User: The target is odorant binding protein 3 from the beetle Tribolium. Where does this 93-residue minibinder sit on it?

Target sequence: MWSFVTLLFSFLVLASAQKKGKYWTTISECLTEHSMGVEDMKKFDLPAEKMSEEMLCFNKCFYDKLLITDENGEINTDNLMSIPLVNAIDASKHDDLVTCLKKVGKIEECDGVKKIEQCFVEFI

Starting binder: EEEEEEIEEILEELKEKFRKIKKKAKEFIKRAKENGLANADEVEEDLEELLDELEDILKHPESPLDILVAVILLRMIMRAAAIILKKQMKENQ

Structure prediction before any mutation:
């Protein structure tokens, strides 16, 4: 009897709760790890070349959680499909993008994210 | 207080921007399919996932942090729309 009530309550909670996808999870975890909130909103309007080190580290966190970069800063091009909208890049340019990312090499500091972003800008 | 009023104003602005970009994204995908963009189906899936997550946040924000997440998601969608438009302009030349 109480098990039925517990099950019904779980359905009601799920029906009213925010649906949390992988992008929400990835972004919110990185925002929390870097102590960022609404007050930082305008910082996200800056191009990568003008971003502070803190903002570049947020971007690296995003790539880390999508498994594009690892703890050692190595780039795993096998996981590119985890990046939102990478499919909008012309399929004929995917091999060139992979080649570009392999030339970036190891990301030792957060500002190395600029080199990753440069590859995307070149082959979009 | 004053922060709560600012957050509510930002939320209402984001809801209006979401309605506009959702309509534009659907129009862009329709045009991409009509113009024979090779990966239009995959782009559509990516956009629909981002749109669904953004819609869920805007309907049921659970914290002020969700507002910043919504801003970042909206920028991802706007970036995708720009990429699709750039491809369509090249193909029409």
């Amino acid at each position: 009897m109480w098990s039925f009530v517990t099950l019904l309550f779980s359905f009601l909670v799920l029906a009213s709760a925010q649906k949390k996808g992988k992008y929400w999870t990835t972004i919110s975890e990185c925002l929390t790890e870097h102590s960022m909130g609404v007050e930082d909103m305008k910082k996200f309007d800056l191009p990568a070349e003008k971003m502070s080190e803190e903002m570049l580290c947020f971007n690296k966190c995003f790539y880390d959680k999508l498994l594009i970069t690892d703890e050692n800063g190595e780039i795993n091009t096998d996981n590119l499909m985890s990046i939102p909208l990478v499919n909008a890049i012309d399929a004929s340019k995917h091999d060139d993008l992979v080649t570009c990312l392999k030339k970036v090499g190891k990301i030792e500091e957060c500002d190395g994210v600029k080199k990753i972003e440069q590859c995307f800008v070149e082959f979009i | 207080e004053e922060e709560e009023e600012e957050i509510e104003e930002i939320l209402e602005e984001l809801k209006e921007k979401f309605r506009k970009i959702k309509k534009k994204a659907k129009e862009f995908i329709k045009r991409a399919k009509e113009n024979g963009l090779a990966n239009a189906d995959e782009v559509e899936e990516d956009l629909e996932e981002l749109l669904d997550e953004l819609e869920d946040i805007l309907k049921h924000p659970e914290s002020p942090l969700d507002i910043l997440v919504a801003v970042i998601l909206l920028r991802m969608i706007m970036r995708a729309a720009a990429i699709i438009l750039k491809k369509q302009m090249k193909e029409n030349q």

Model: The site is mostly helical, with nonpolar side chains among polar and charged ones, and the binder meets it mainly through its second and third helices. All structures and binding outcomes here are computational estimates, not measurements.

User: Each step alters the best design so far. What does p.Asp56Asn do to the starting binder?

Model: It is computed to be neutral and is not kept. In helix 2, Asp56 rests against target Lys19, which the uncharged asparagine only grazes. That contact seems to matter little.

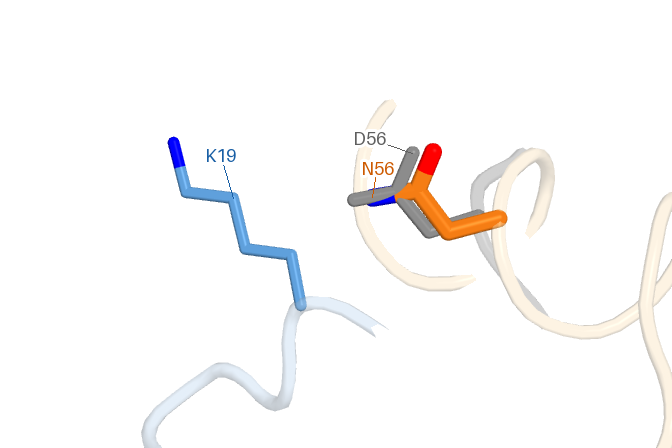
Binder p.Asp56Asn beside target Lys19, with the old side chain in gray, the new one in orange and the target residue in blue. Dashes in these pictures mark polar contacts in a single prediction; the text counts only contacts that most of the models share.

User: What about p.Met78Arg?

Model: The calculation favors it, so it is carried forward. Neither side chain at this helix 3 position makes lasting contact with the target, and binder Arg75 stops leaning on target Phe44. The contacts do not explain the gain.

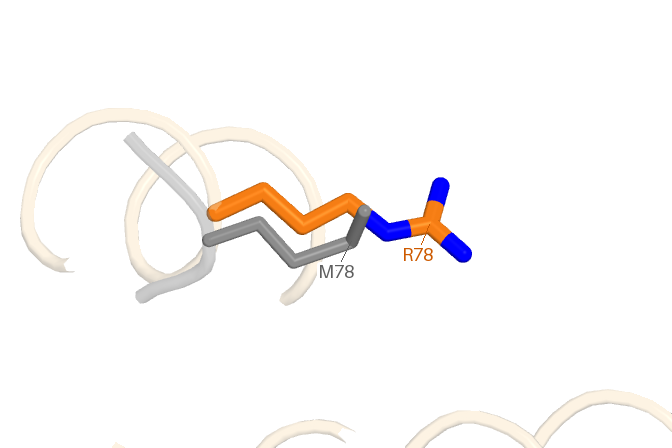
Binder p.Met78Arg, with no target residue close enough to draw.

User: And p.Asp56Gly + p.Lys87Gln?

Model: This pair is computed to be favorable, and both stay. Gly56 gives up the contact with target Lys19. In helix 3, Lys87 hydrogen-bonds to the backbone of target Ala88, whereas Gln87 merely brushes target Ala88, Ile89 and Asp90. Lighter contact offers no clear reason for the gain, and neither substitution can be credited alone.

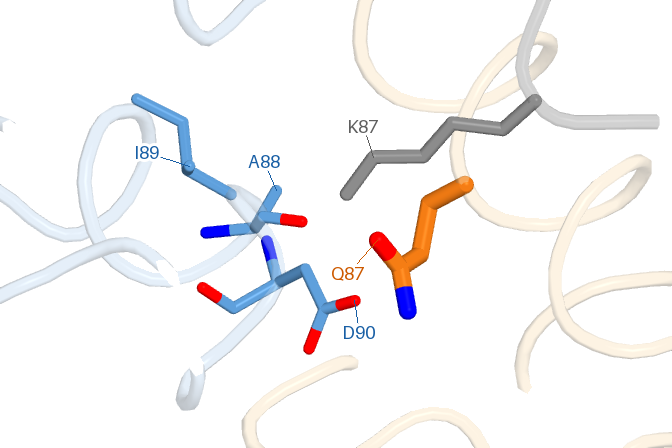
Binder p.Lys87Gln with target Ala88, Ile89 and Asp90.

User: How does p.Glu42Pro + p.Ile83Leu fare?

Model: The calculation is essentially indifferent, so neither is adopted. Pro42 in helix 2 touches target Asn87, where glutamate has no steady partner. Leu83 in helix 3 keeps isoleucine's nonpolar contacts with target Ala88 and Ile124. New hydrogen bonds to the nearby target backbone bring no net benefit.

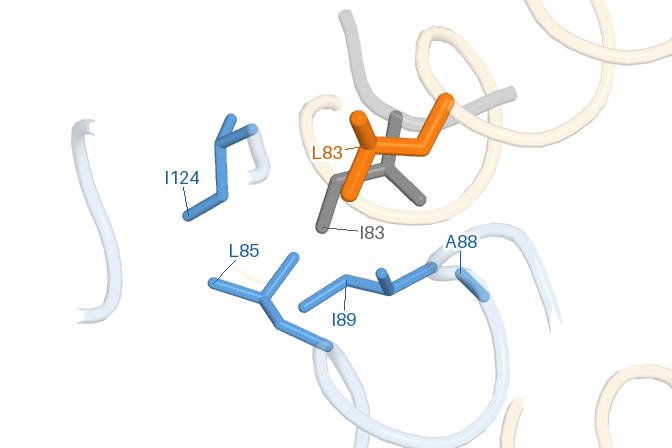
Binder p.Ile83Leu with target Leu85, Ala88, Ile89 and Ile124.

User: What comes of p.Asp46Tyr + p.Val69Phe?

Model: It is strongly disfavored by the calculation and is dropped. Beforehand, Asp46 in helix 2 lies against target Pro84, and Val69 in helix 3 nestles among target Trp24, Ile27 and Ser28. Afterward, the binder cannot be placed reliably. The aromatic rings may be too bulky, though either could be responsible.

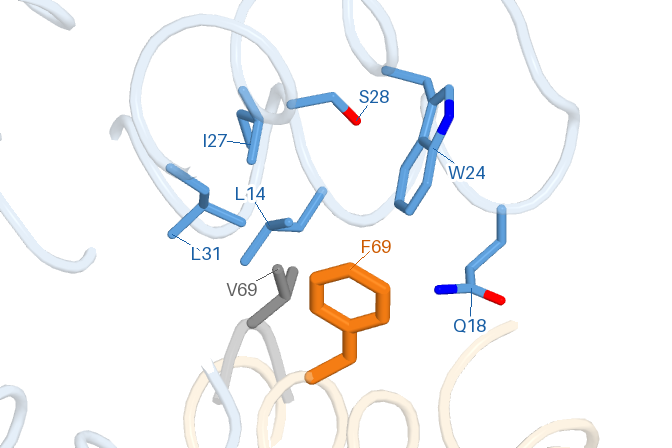
Binder p.Val69Phe with target residues including Trp24, Ile27 and Ser28.

User: What about p.Lys90Arg?

Model: The computed outcome is about the same, so lysine stays. Both side chains, near the end of helix 3, put a positive charge close to target Lys93, and any repulsion presumably persists.

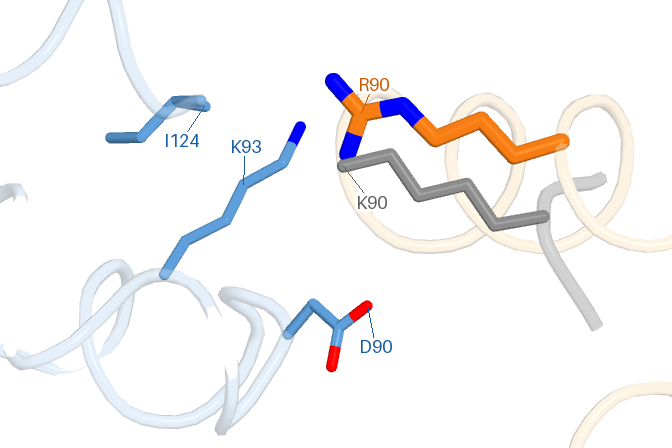
Binder p.Lys90Arg with target Asp90, Lys93 and Ile124.

User: And p.Arg75Met + p.Ile83Leu?

Model: This step is computed to be unfavorable and is set aside. Arg75 in helix 3 donates a hydrogen bond to the backbone of target Phe44; methionine touches that residue but cannot replace the bond. Leu83 again preserves contact with target Ala88 and Ile124. Since it also appears in a neutral pair, losing arginine is the likelier cause.

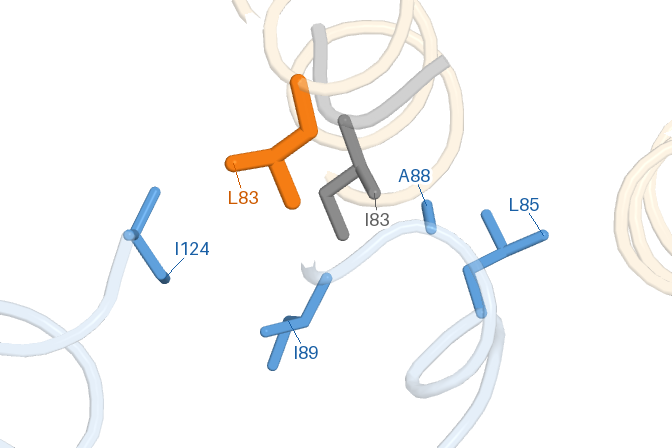
Binder p.Ile83Leu among target Leu85, Ala88, Ile89 and Ile124.

User: How does p.Val43Lys + p.Arg79Asn compare?

Model: It comes out level in the calculation and is not retained. In helix 2, Lys43 trades valine's nonpolar contact with target Ala88 for hydrogen bonds to the backbone of target Asn87, Ala88 and Ile89. In helix 3, Asn79 loses arginine's salt bridge to target Glu117 and scarcely reaches target Leu85. The gain and loss may cancel.

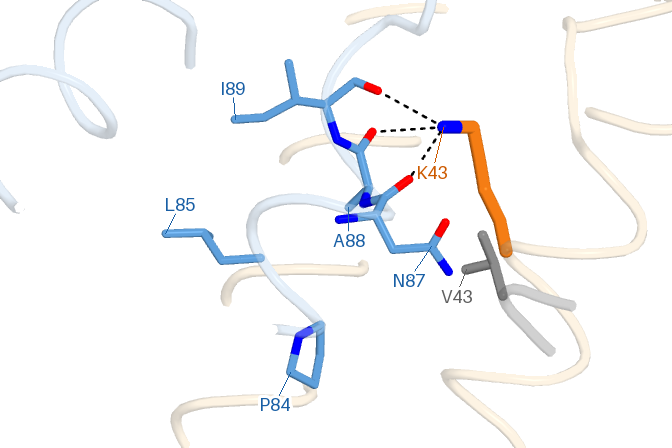
Binder p.Val43Lys with target residues including Asn87, Ala88 and Ile89.

User: What happens with p.Asp66Arg + p.Leu73Glu?

Model: The calculation disfavors the pair, so neither is kept. Both lie in helix 3. Asp66 accepts a hydrogen bond from target Trp24, which arginine hardly touches. Leu73 sits against target Ile27, a nonpolar partner that charged glutamate only skims. Either loss could contribute.

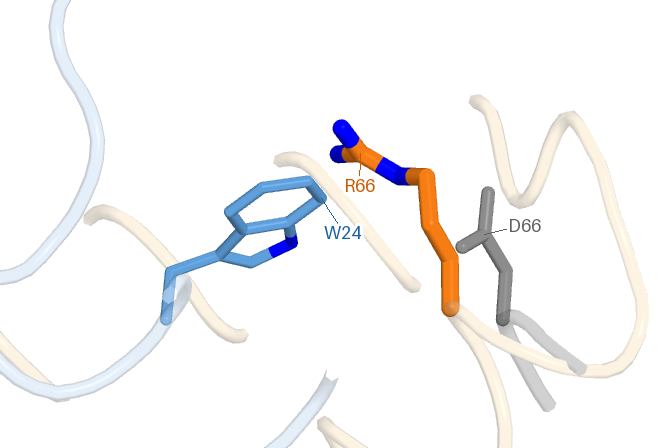
Binder p.Asp66Arg beside target Trp24.

User: And p.Leu50Tyr + p.Lys90Ala?

Model: Together they are computed to be highly unfavorable and are discarded. Tyr50 in helix 2 keeps leucine's contact with target Tyr23 and adds target Pro84, but binder Met76 loses its own contact with that target tyrosine. Ala90 removes the like charge near target Lys93 and has no stable partner. Crowding by the new ring is plausible but not isolated.

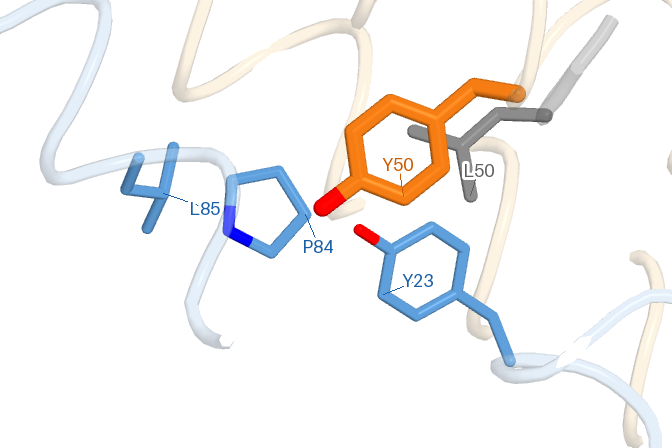
Binder p.Leu50Tyr with target Tyr23, Pro84 and Leu85.

User: What does p.Leu50Ala + p.Glu53Phe do?

Model: It is heavily disfavored by the calculation and goes no further. Glu53 in helix 2 hydrogen-bonds to the backbone of target Lys22, Tyr23 and Trp24, which phenylalanine's side chain cannot do. The binder shifts: Phe53 meets target Ala17 and Gln18, while position 50 leaves target Tyr23 for target Leu14. The original pair probably helps fix the binder's position.

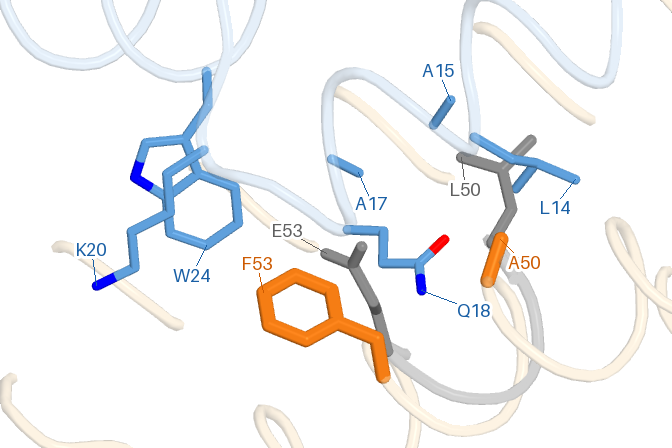
Binder p.Leu50Ala + p.Glu53Phe, with the old binder laid onto the new pose, near target Leu14, Ala17, Gln18 and Trp24.

User: What about p.Val69Ile + p.Val71Tyr?

Model: The calculation favors this step, and both join the best design so far. Ile69 keeps valine's contacts with target Trp24, Ile27 and Ser28, offering a little more nonpolar surface. Also in helix 3, Tyr71 retains target Met41 and reaches target Asp45, forming a hydrogen bond unavailable to valine. Either change may supply the gain.

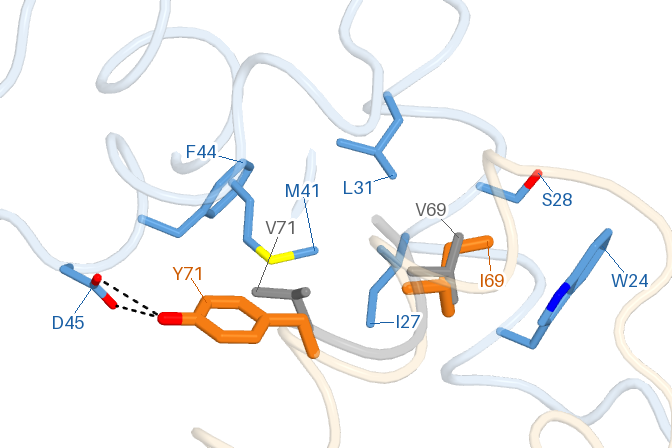
Binder p.Val69Ile + p.Val71Tyr with target residues including Trp24, Ile27, Ser28, Met41 and Asp45.

User: How does p.Glu53Lys + p.Leu65Ile fare?

Model: It is computed to be unfavorable and is left behind. Lys53 touches target Trp24 but loses glutamate's hydrogen bonds to the target backbone. Ile65 in helix 3 meets target Leu31 just as leucine does. Position 53 is thus the likelier cause: backbone NH groups at the start of a helix generally suit a carboxylate better than a positive charge.

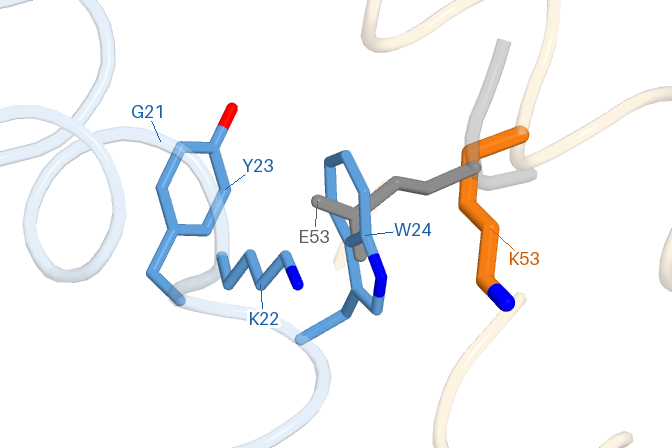
Binder p.Glu53Lys with target Gly21, Lys22, Tyr23 and Trp24.

User: And p.Ile83Val + p.Ile84Val?

Model: The pair is favored by the calculation and carried forward. Val83 lets go of target Leu85 but keeps target Ala88, Ile89 and Ile124; position 84 only grazes target Ala88 either way. Binder Arg79 gains a salt bridge to target Glu117, while binder Ala80 and Lys86 settle against target Pro84 and Ile124, respectively. Smaller side chains may let helix 3 seat better.

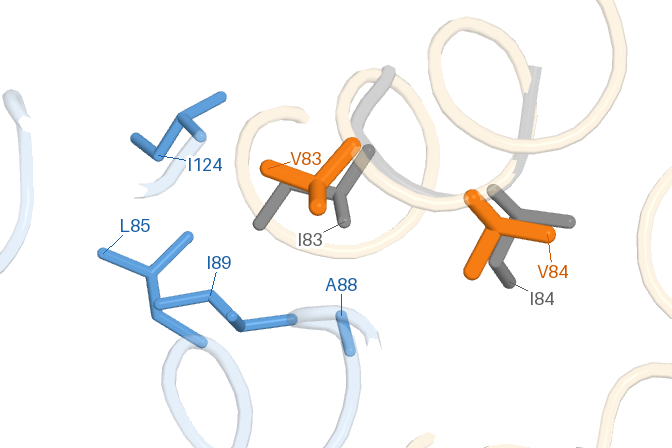
Binder p.Ile83Val + p.Ile84Val with target Leu85, Ala88, Ile89 and Ile124.

User: What does p.Asp66Arg do alone?

Model: The calculation strongly disfavors it, so aspartate stays. The hydrogen bond to target Trp24 disappears, as does the salt bridge between binder Glu62 and target Lys20. With the substitution isolated, this suggests that a short hydrogen-bond acceptor suits the tryptophan's ring NH better than a long, positive donor.

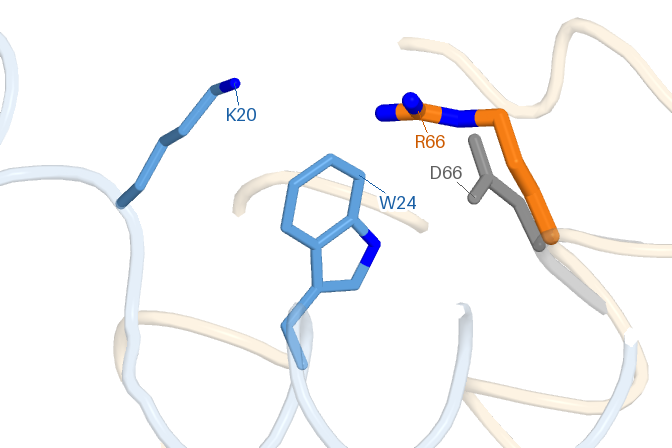
Binder p.Asp66Arg with target Lys20 and Trp24.

User: What about p.Glu2Ala + p.Gly36Gln?

Model: It is computed to be highly unfavorable, and neither is kept. Position 2 in helix 1 and position 36 in a loop have no persistent target contact before or after, so direct contacts do not explain it. Binder Asn39 loses a hydrogen bond to the backbone of target Ile89; perhaps the binder's loop relies on glycine's flexibility.

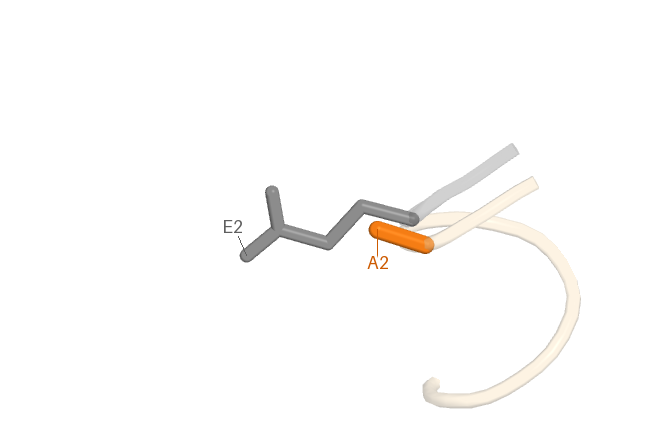
Binder p.Glu2Ala, with no target residue near enough to show.

User: Which design is best overall?

Model: It carries p.Asp56Gly + p.Val69Ile + p.Val71Tyr + p.Met78Arg + p.Ile83Val + p.Ile84Val + p.Lys87Gln. It is computed to be far more favorable than the start, with a confidently predicted interface.

Final binder: EEEEEEIEEILEELKEKFRKIKKKAKEFIKRAKENGLANADEVEEDLEELLDELEGILKHPESPLDILIAYILLRMIRRAAAVVLKQQMKENQ

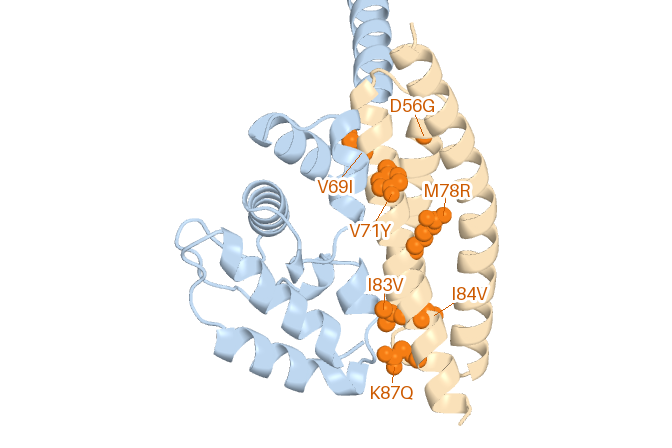
The whole final complex, with the target pale blue, the binder pale orange and side chains that differ from the start as orange spheres.

User: What does this target want from a binder?

Model: The predictions favor a nonpolar center with well-placed polar anchors. Binder Leu65, Leu68, Ile69, Ile72 and Leu73 cover the target patch around Trp24, Ile27, Leu31 and Phe44, while binder Leu50 and Met76 meet target Tyr23 and Pro84.

The favored anchors are acidic at binder positions 53 and 66, facing the target backbone from Lys22 to Trp24 and that tryptophan's ring. Binder Arg75 bonds to the backbone of target Phe44 and joins binder Tyr71 at target Asp45, and binder Arg79 pairs with target Glu117. Compact valines at binder positions 83 and 84 are favored together near target Ala88.

In the binder, the predictions argue most directly against arginine at 66. With less certainty, because the substitutions come in pairs, they also discourage aromatic rings at 46, 50 and 69, replacing Glu53 or Arg75, a negative charge at 73, and changing Glu2 and Gly36 together.